How does a nanobody grip exposed β-strands whose aromatic and aliphatic side chains lie among charged and polar ones? Covering hydrophobic surface is generally favorable, but any polar group stripped of water along the way needs a new partner. This site belongs to a penicillin-binding C-terminal domain-containing protein from a Verrucomicrobiota bacterium.

Target: MPRKLPPPFLPGTAAEFVARSGNVPRITSPSSEREILLTSANTIPLQAKADADVREIYWFAGKTFIGKGPPQEVVSWKASAGQYELIALDDHGRSASSAITVQ

Starting nanobody: QVQLQESGGGLVQAGGSLRLSCAASGSFFDFYLVTWYRQAPGKQREWVATMLMGGPKVYASSVEGRFTLSRDNAKNTVYLQMNSLKPEDTAVYYCNLQGTRVIYWGQGTQVTVSS

Modelled complex:
Amino acid sequence: MPRKLPPPFLPGTAAEFVARSGNVPRITSPSSEREILLTSANTIPLQAKADADVREIYWFAGKTFIGKGPPQEVVSWKASAGQYELIALDDHGRSASSAITVQ
Amino acid sequence: QVQLQESGGGLVQAGGSLRLSCAASGSFFDFYLVTWYRQAPGKQREWVATMLMGGPKVYASSVEGRFTLSRDNAKNTVYLQMNSLKPEDTAVYYCNLQGTRVIYWGQGTQVTVSS
């Protein structure tokens, strides 16, 4: 299947088109294994790679805003055991998500 | 099967206020992000603010402190309260409702801020 390209945004054409101008953040920590064991500090390092135009990544777990920082920097998440939808949102509205289990 | 309609735009003088609405015609609770974007003539679309359905809100630095997100779950509506408006806030404002596999866009509402 051909990959969708971001076309010019066209007002008034209520379309399902995904208007992306670049890559979504790629979550590199926690790993893609989706099961994480808490350390004694109860913190999980969050990190993502992003396009050069990104200055901030905002992190969410379920209903909770965790923190923000530049793509190069680790954001520490004080987590409880549970199942979460981890979301990384950049300052251009691009988002990535990962379902994770913290034990 | 979800449709979004923005409203509340208009002409306002600098320093004024407007409240935009993004109303959904389906179940609002099946989606996890509501995002406002804006696009001025000749410029790229700009992220303005995002609300997670669980309540957290984040704002672009250009609007933080001036713009406030809220919602009314009974009406399936998210609001963007825009205070202390500046001419550079002039744009068509769009809401976007994002789920796991589906994204819906509204048609946009024009905001014009005169000096």

Numbering runs sequentially along each chain, without an antibody scheme. All structures and outcomes here come from computational prediction of the interface, and none is measured.

At the start, binder CDR2 residues Thr50, Leu52, Pro56 and Val58 cover a target patch that includes Tyr58, Phe60, Phe65 and Leu89. In the binder's framework, Trp47 rests against target Tyr58 and Asp91 through Gly93, while Tyr94 and Trp105 meet target Phe9. Binder Tyr37 hydrogen-bonds to the backbone of target Gly93, and binder Gln98 to target Ser95. Every edit is to the binder.

## Mutant 1

Problem: Should we worry that p.Thr50Val with p.Gly54Glu might wreck binding?

Solution: Yes, binding is predicted to worsen. In CDR2, Thr50 rests on target Leu89 and Gly54 grazes target Lys63. The mutant cannot be placed reliably on the target. Losing either threonine's hydroxyl or glycine's flexibility could be responsible.

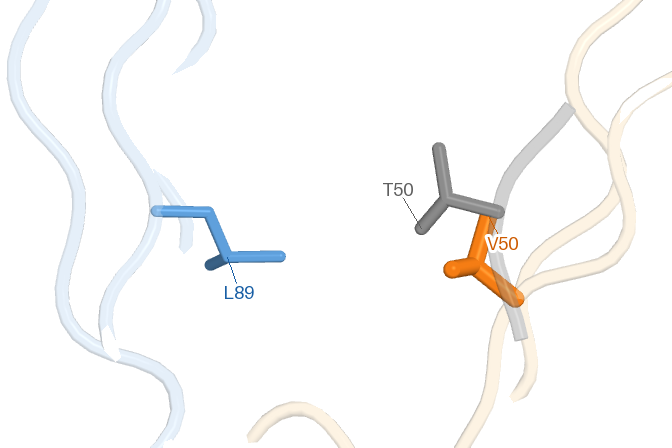
The p.Thr50Val edit beside target Leu89, with the old side chain gray, the new one orange and the target blue. In every panel, a dashed line is a polar contact in that particular model; the discussion ignores those that don't recur across predictions.

## Mutant 2

Problem: Is p.Val58Glu an improvement or a regression?

Solution: Neither; predicted binding is on par, and the start is retained. Val58 lies against target Tyr58 and Phe60, whereas glutamate forms a salt bridge with target Lys68 in a different binding orientation. The ion pair may offset the lost packing.

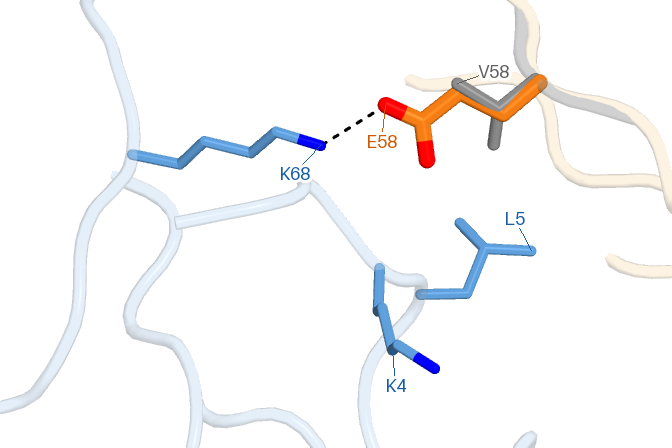
The p.Val58Glu edit with target Lys4, Leu5 and Lys68.

## Mutant 3

Problem: Should p.Gln98Asn bind worse than the best design so far?

Solution: No, it is expected to bind about equally, and is not kept. The shorter CDR3 amide loses its hydrogen bond to target Ser95. The binder shifts, bringing its Arg45 and Trp105 against target Phe17, which may compensate.

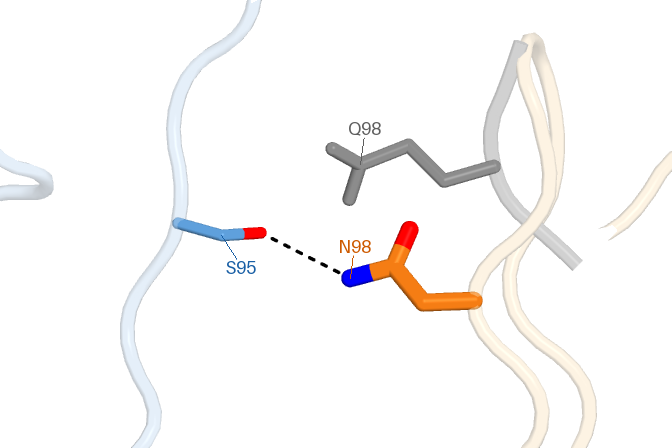
The p.Gln98Asn edit with target Ser95.

## Mutant 4

Problem: Is pairing p.Tyr32Leu with p.Val58Gln cause for concern?

Solution: Yes, modelled binding weakens, and no dependable complex emerges. Tyr32 in CDR1 has no stable target contact, so suspicion falls on placing polar glutamine against target Tyr58 and Phe60, though this pair cannot separate the effects.

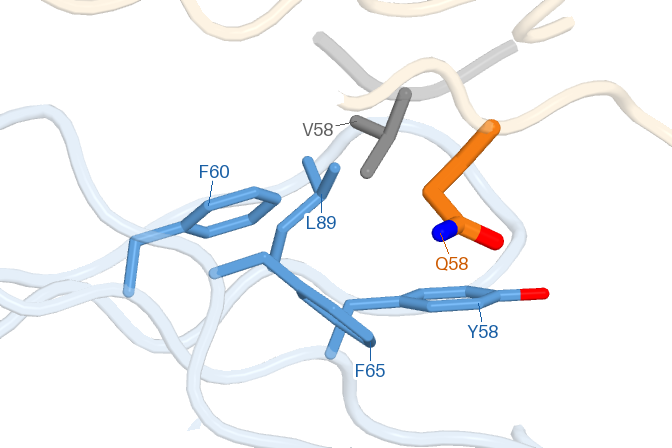
The p.Val58Gln edit with target Tyr58, Phe60, Phe65 and Leu89.

## Mutant 5

Problem: Does p.Leu52Tyr with p.Val58His move binding forward or back?

Solution: Back, according to the prediction, which leaves the binder's position uncertain. Both original aliphatic side chains lean on target Phe60, and two larger, more polar rings may fit poorly around it.

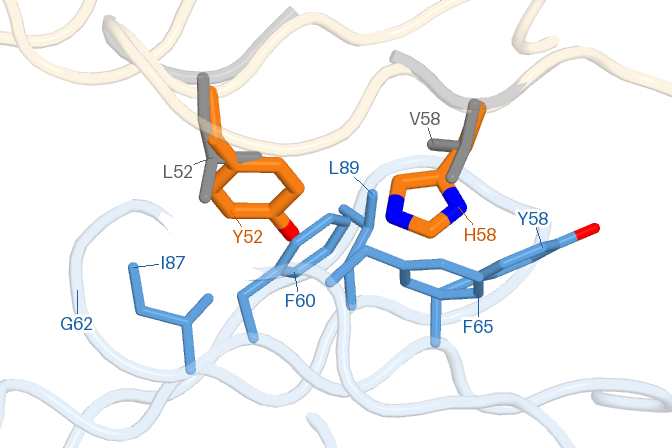
The p.Leu52Tyr and p.Val58His edits near target Tyr58, Phe60 and Ile87.

## Mutant 6

Problem: Should we expect weaker binding from p.Thr50Asn with p.Val58Thr?

Solution: Yes, computed binding is weaker, with no trustworthy arrangement of the chains. The original residues cover target Leu89, Tyr58 and Phe60. Both edits add polarity, which plausibly suits this hydrophobic patch less well.

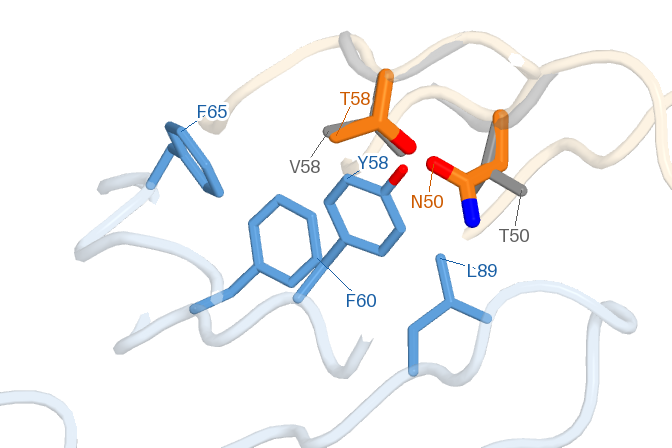
The p.Thr50Asn and p.Val58Thr edits near target Tyr58, Phe60 and Leu89.

## Mutant 7

Problem: Might p.Phe29Ser with p.Tyr32Ser spoil binding?

Solution: No, predicted binding seems unaffected, and the start stays. Neither CDR1 position holds a stable target contact before or after, which may explain the tolerance. A shift brings binder Leu52, Val58 and Val102 against target Ile87, Leu89 and Glu16, respectively, without net benefit.

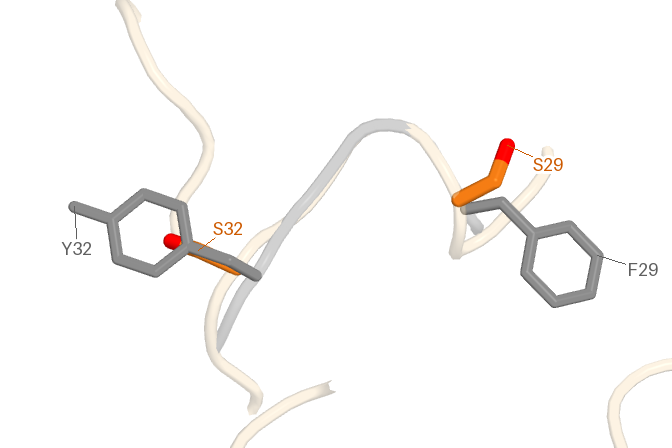
The p.Phe29Ser and p.Tyr32Ser edits, with no target residue close enough to draw.

## Mutant 8

Problem: Is p.Leu33Gln with p.Val58Leu a gain or a loss?

Solution: A predicted loss, without a reliable binding geometry. Leu33 in CDR1 only brushes target Ser95, while Val58 meets target Tyr58 and Phe60. The larger leucine might crowd those rings, or glutamine might unsettle CDR1.

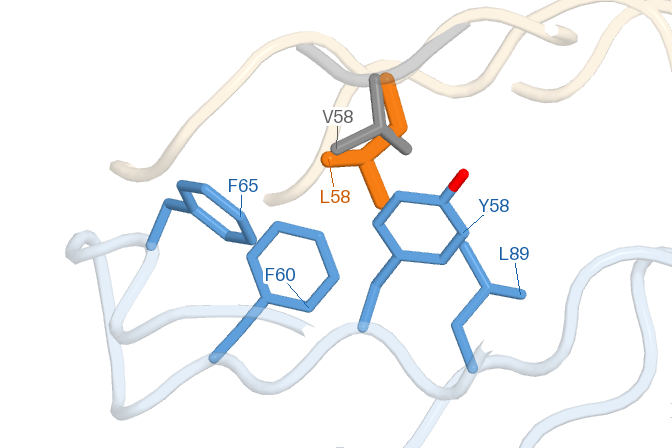
The p.Val58Leu edit with target Tyr58, Phe60, Phe65 and Leu89.

## Mutant 9

Problem: Should p.Thr100Arg bind worse than the best design so far?

Solution: No, it is predicted to bind better, and is carried forward. Thr100 in CDR3 has no regular partner, but the long, positive arginine forms a salt bridge with target Glu85. That pairing probably drives the gain, although binder Trp105 also settles against target Phe17.

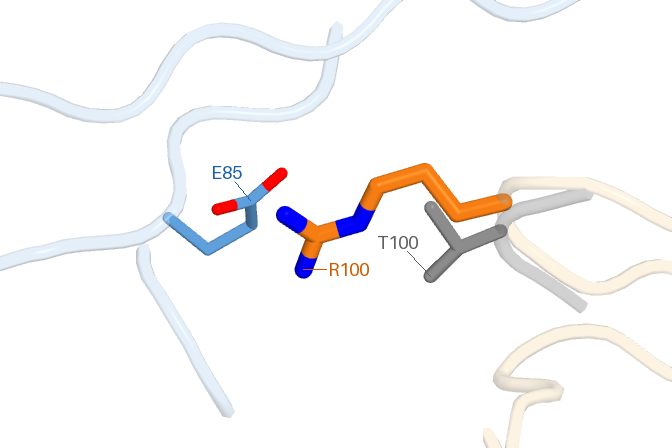
The p.Thr100Arg edit with target Glu85.

## Mutant 10

Problem: Is there reason to fear p.Pro56Ala?

Solution: Yes, binding is expected to decline. Pro56 contacts target Phe60 and Lys63, while alanine keeps only Phe60. Binder Val58 gains target Leu89, but the hydrogen bond to target Ser95 and the packing against target Phe17 disappear. Proline's ring may both supply surface and hold CDR2 in shape.

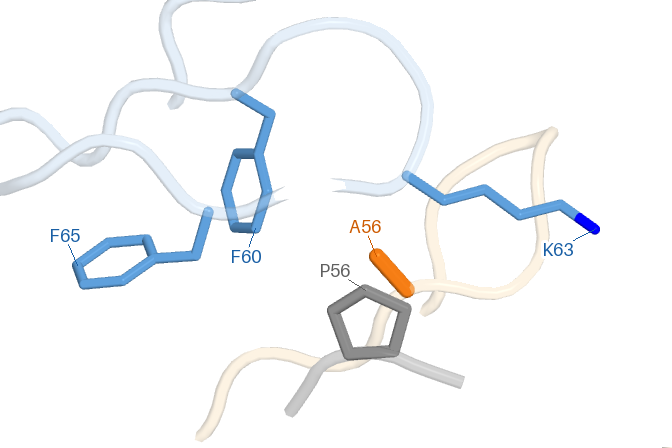
The p.Pro56Ala edit with target Phe60, Lys63 and Phe65.

## Mutant 11

Problem: Does p.Tyr32Leu alone help or hurt?

Solution: Neither; modelled binding is level, so tyrosine stays. Binder Tyr32 now rests on target Ile87, and leucine lies against target Glu85 instead, apparently an even trade. This adds suspicion to p.Val58Gln in mutant 4, although the background differs.

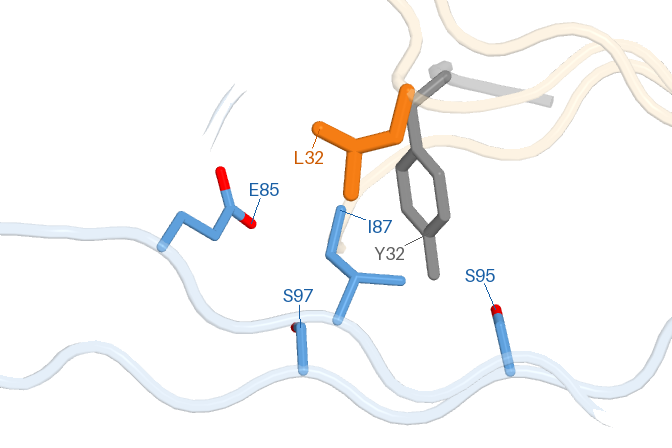
The p.Tyr32Leu edit with target Glu85, Ile87, Ser95 and Ser97.

## Mutant 12

Problem: Would p.Leu52Val with p.Asn96Thr fall behind the best design so far?

Solution: No, predicted binding improves, and both edits are kept. Valine preserves leucine's contact with target Phe60, and binder position 96 has no stable contact either way. Binder Trp105 even leaves target Phe17, so the contacts do not explain the gain.

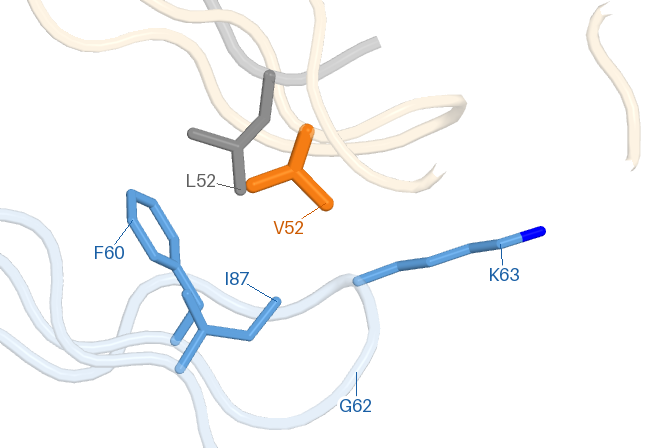
The p.Leu52Val edit with target Phe60, Gly62, Lys63 and Ile87.

## Mutant 13

Problem: Should p.Arg100Tyr with p.Ile103Tyr worry us?

Solution: Yes, binding is predicted to be far worse. Tyr100 offers no stable contact in place of the salt bridge to target Glu85. Binder position 103, previously unengaged, merely skims target Arg3 and Lys4, while binder Trp105 gains target Pro7. The lost ion pair is a likely cause, but is not isolated.

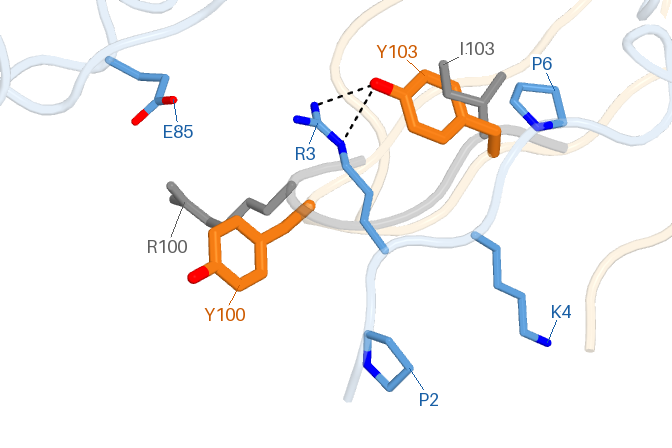
The p.Arg100Tyr and p.Ile103Tyr edits with target Arg3, Lys4 and Glu85.

## Mutant 14

Problem: Is p.Thr96Asn with p.Arg101Ser an advance or a setback?

Solution: Neither; computed binding is similar, and the pair is dropped. Neither CDR3 position engages the target steadily before or after. Restoring Asn96 without evident cost hints that Val52 matters more in mutant 12, unless Ser101 masks a loss.

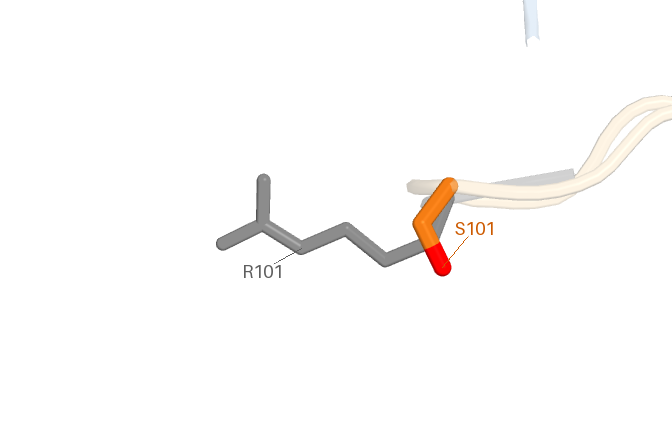
The p.Arg101Ser edit, with no target residue close enough to draw.

## Mutant 15

Problem: Should p.Met53Asn with p.Ile103Asn bind less well?

Solution: No, it is expected to bind better, and both edits are adopted. Met53 in CDR2 hardly reaches target Lys63, whereas asparagine hydrogen-bonds to target Glu85 and the backbone of target Gly62. Binder Pro56 loses target Phe65, and binder position 103 remains unengaged. The new bonds are the likeliest explanation, though neither edit is tested alone.

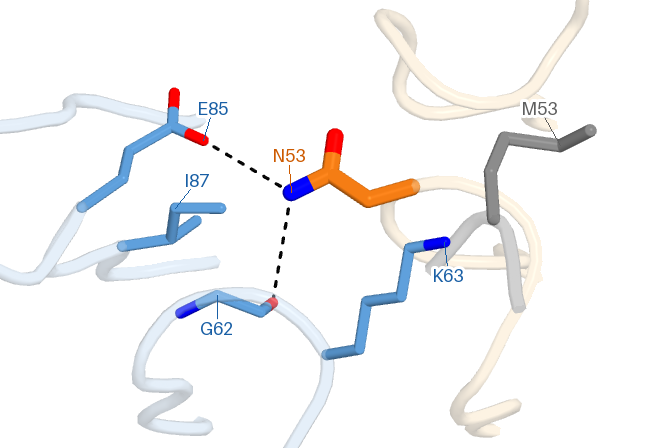
The p.Met53Asn edit with target Gly62, Lys63, Glu85 and Ile87.

## Mutant 16

Problem: Could p.Pro56Glu damage binding?

Solution: Yes, predicted binding falls sharply. Proline lies against target Phe60, Lys63 and Thr64. Glutamate meets target Phe60, Thr64 and Phe65 and makes a backbone-to-backbone hydrogen bond with Lys63, while binder Trp105 gains target Pro6. These contacts do not account for the drop, which may reflect a looser loop or a charge beside aromatic rings.

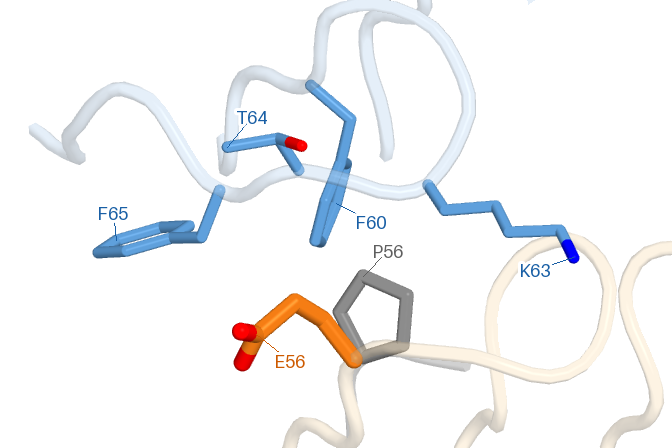
The p.Pro56Glu edit with target Phe60, Lys63, Thr64 and Phe65.

## Mutant 17

Problem: Is p.Pro56Phe with p.Arg100Lys an improvement or a regression?

Solution: A predicted regression. Phenylalanine keeps target Phe60 but trades target Lys63 and Thr64 for Phe65. Binder Arg100 by now only grazes target Glu85 and Ser97, as does lysine, and binder Asn53 loses its bond to Glu85. Removing proline may again be costly, though lysine could contribute.

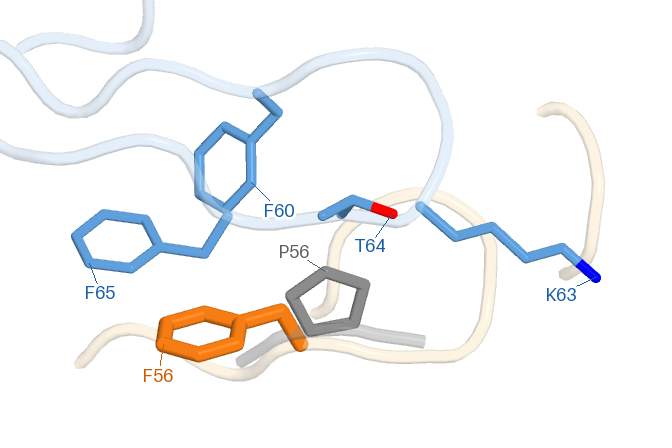
The p.Pro56Phe edit with target Phe60, Lys63, Thr64 and Phe65.

## Mutant 18

Problem: Should p.Asn53Asp with p.Gln98Glu bind worse than the best design so far?

Solution: Yes, modelled binding is worse. Asp53 rests against target Lys63, giving up the bonds to target Gly62 and Glu85, while Glu98 keeps the bond to target Ser95. Binder Tyr32 now hydrogen-bonds to target Glu85 and replaces binder Leu33 against target Ile87. Aspartate lacks the amide's donor group and may repel Glu85, but either new charge could hurt.

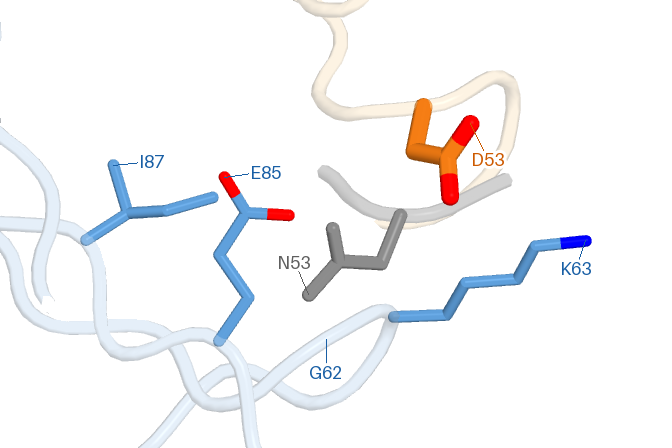
The p.Asn53Asp edit with target Gly62, Lys63, Glu85 and Ile87.

## Mutant 19

Problem: Need we worry about p.Val52Asp?

Solution: Yes, predicted binding is far weaker, and the binder finds no convincing placement. Valine sits against target Phe60, where a carboxylate would probably shed water without gaining a suitable partner.

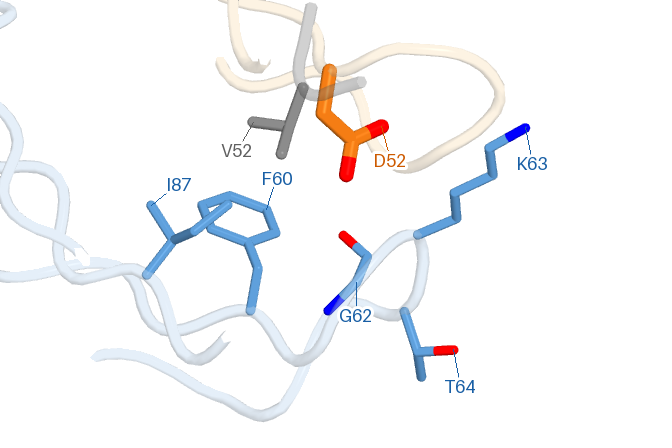
The p.Val52Asp edit near target Phe60, Lys63 and Ile87.

## What the target wants

The overall best is mutant 15, carrying p.Leu52Val, p.Met53Asn, p.Asn96Thr, p.Thr100Arg and p.Ile103Asn. It is predicted to bind far better than the start, through a confidently modelled interface.

Final nanobody: QVQLQESGGGLVQAGGSLRLSCAASGSFFDFYLVTWYRQAPGKQREWVATMVNGGPKVYASSVEGRFTLSRDNAKNTVYLQMNSLKPEDTAVYYCTLQGRRVNYWGQGTQVTVSS

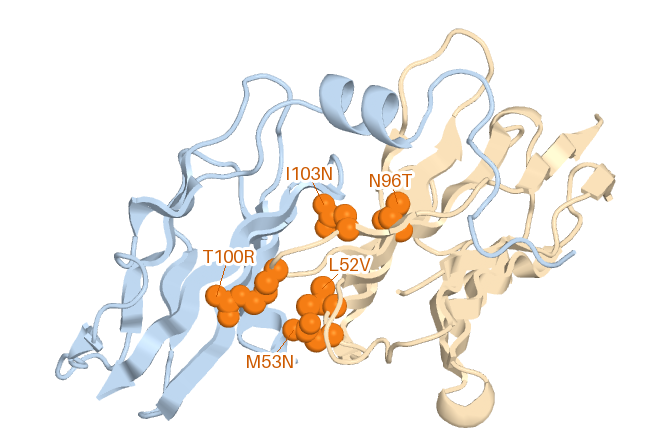
The whole final complex, with the target pale blue, the binder pale orange and side chains that differ from the start as orange spheres.

The predictions favor compact, uncharged binder residues over target Tyr58, Phe60 and Leu89: Thr50, Val52, Pro56 and Val58. Beside target Glu85 they favor a neutral hydrogen-bond donor at binder position 53 and arginine at 100, although its salt bridge fades in the final model. Binder Gln98 bonds to target Ser95, and binder Leu33 covers target Ile87. The binder's Tyr37, Trp47, Tyr94 and Trp105 complete the interface, with no alternatives tested.

The predictions disfavor replacing binder Pro56, and especially placing an acid at 52 or 56. Paired edits also suggest avoiding aspartate at 53, tyrosine at 100 and bulkier side chains around target Phe60. Binder positions 29 and 32 appear more forgiving.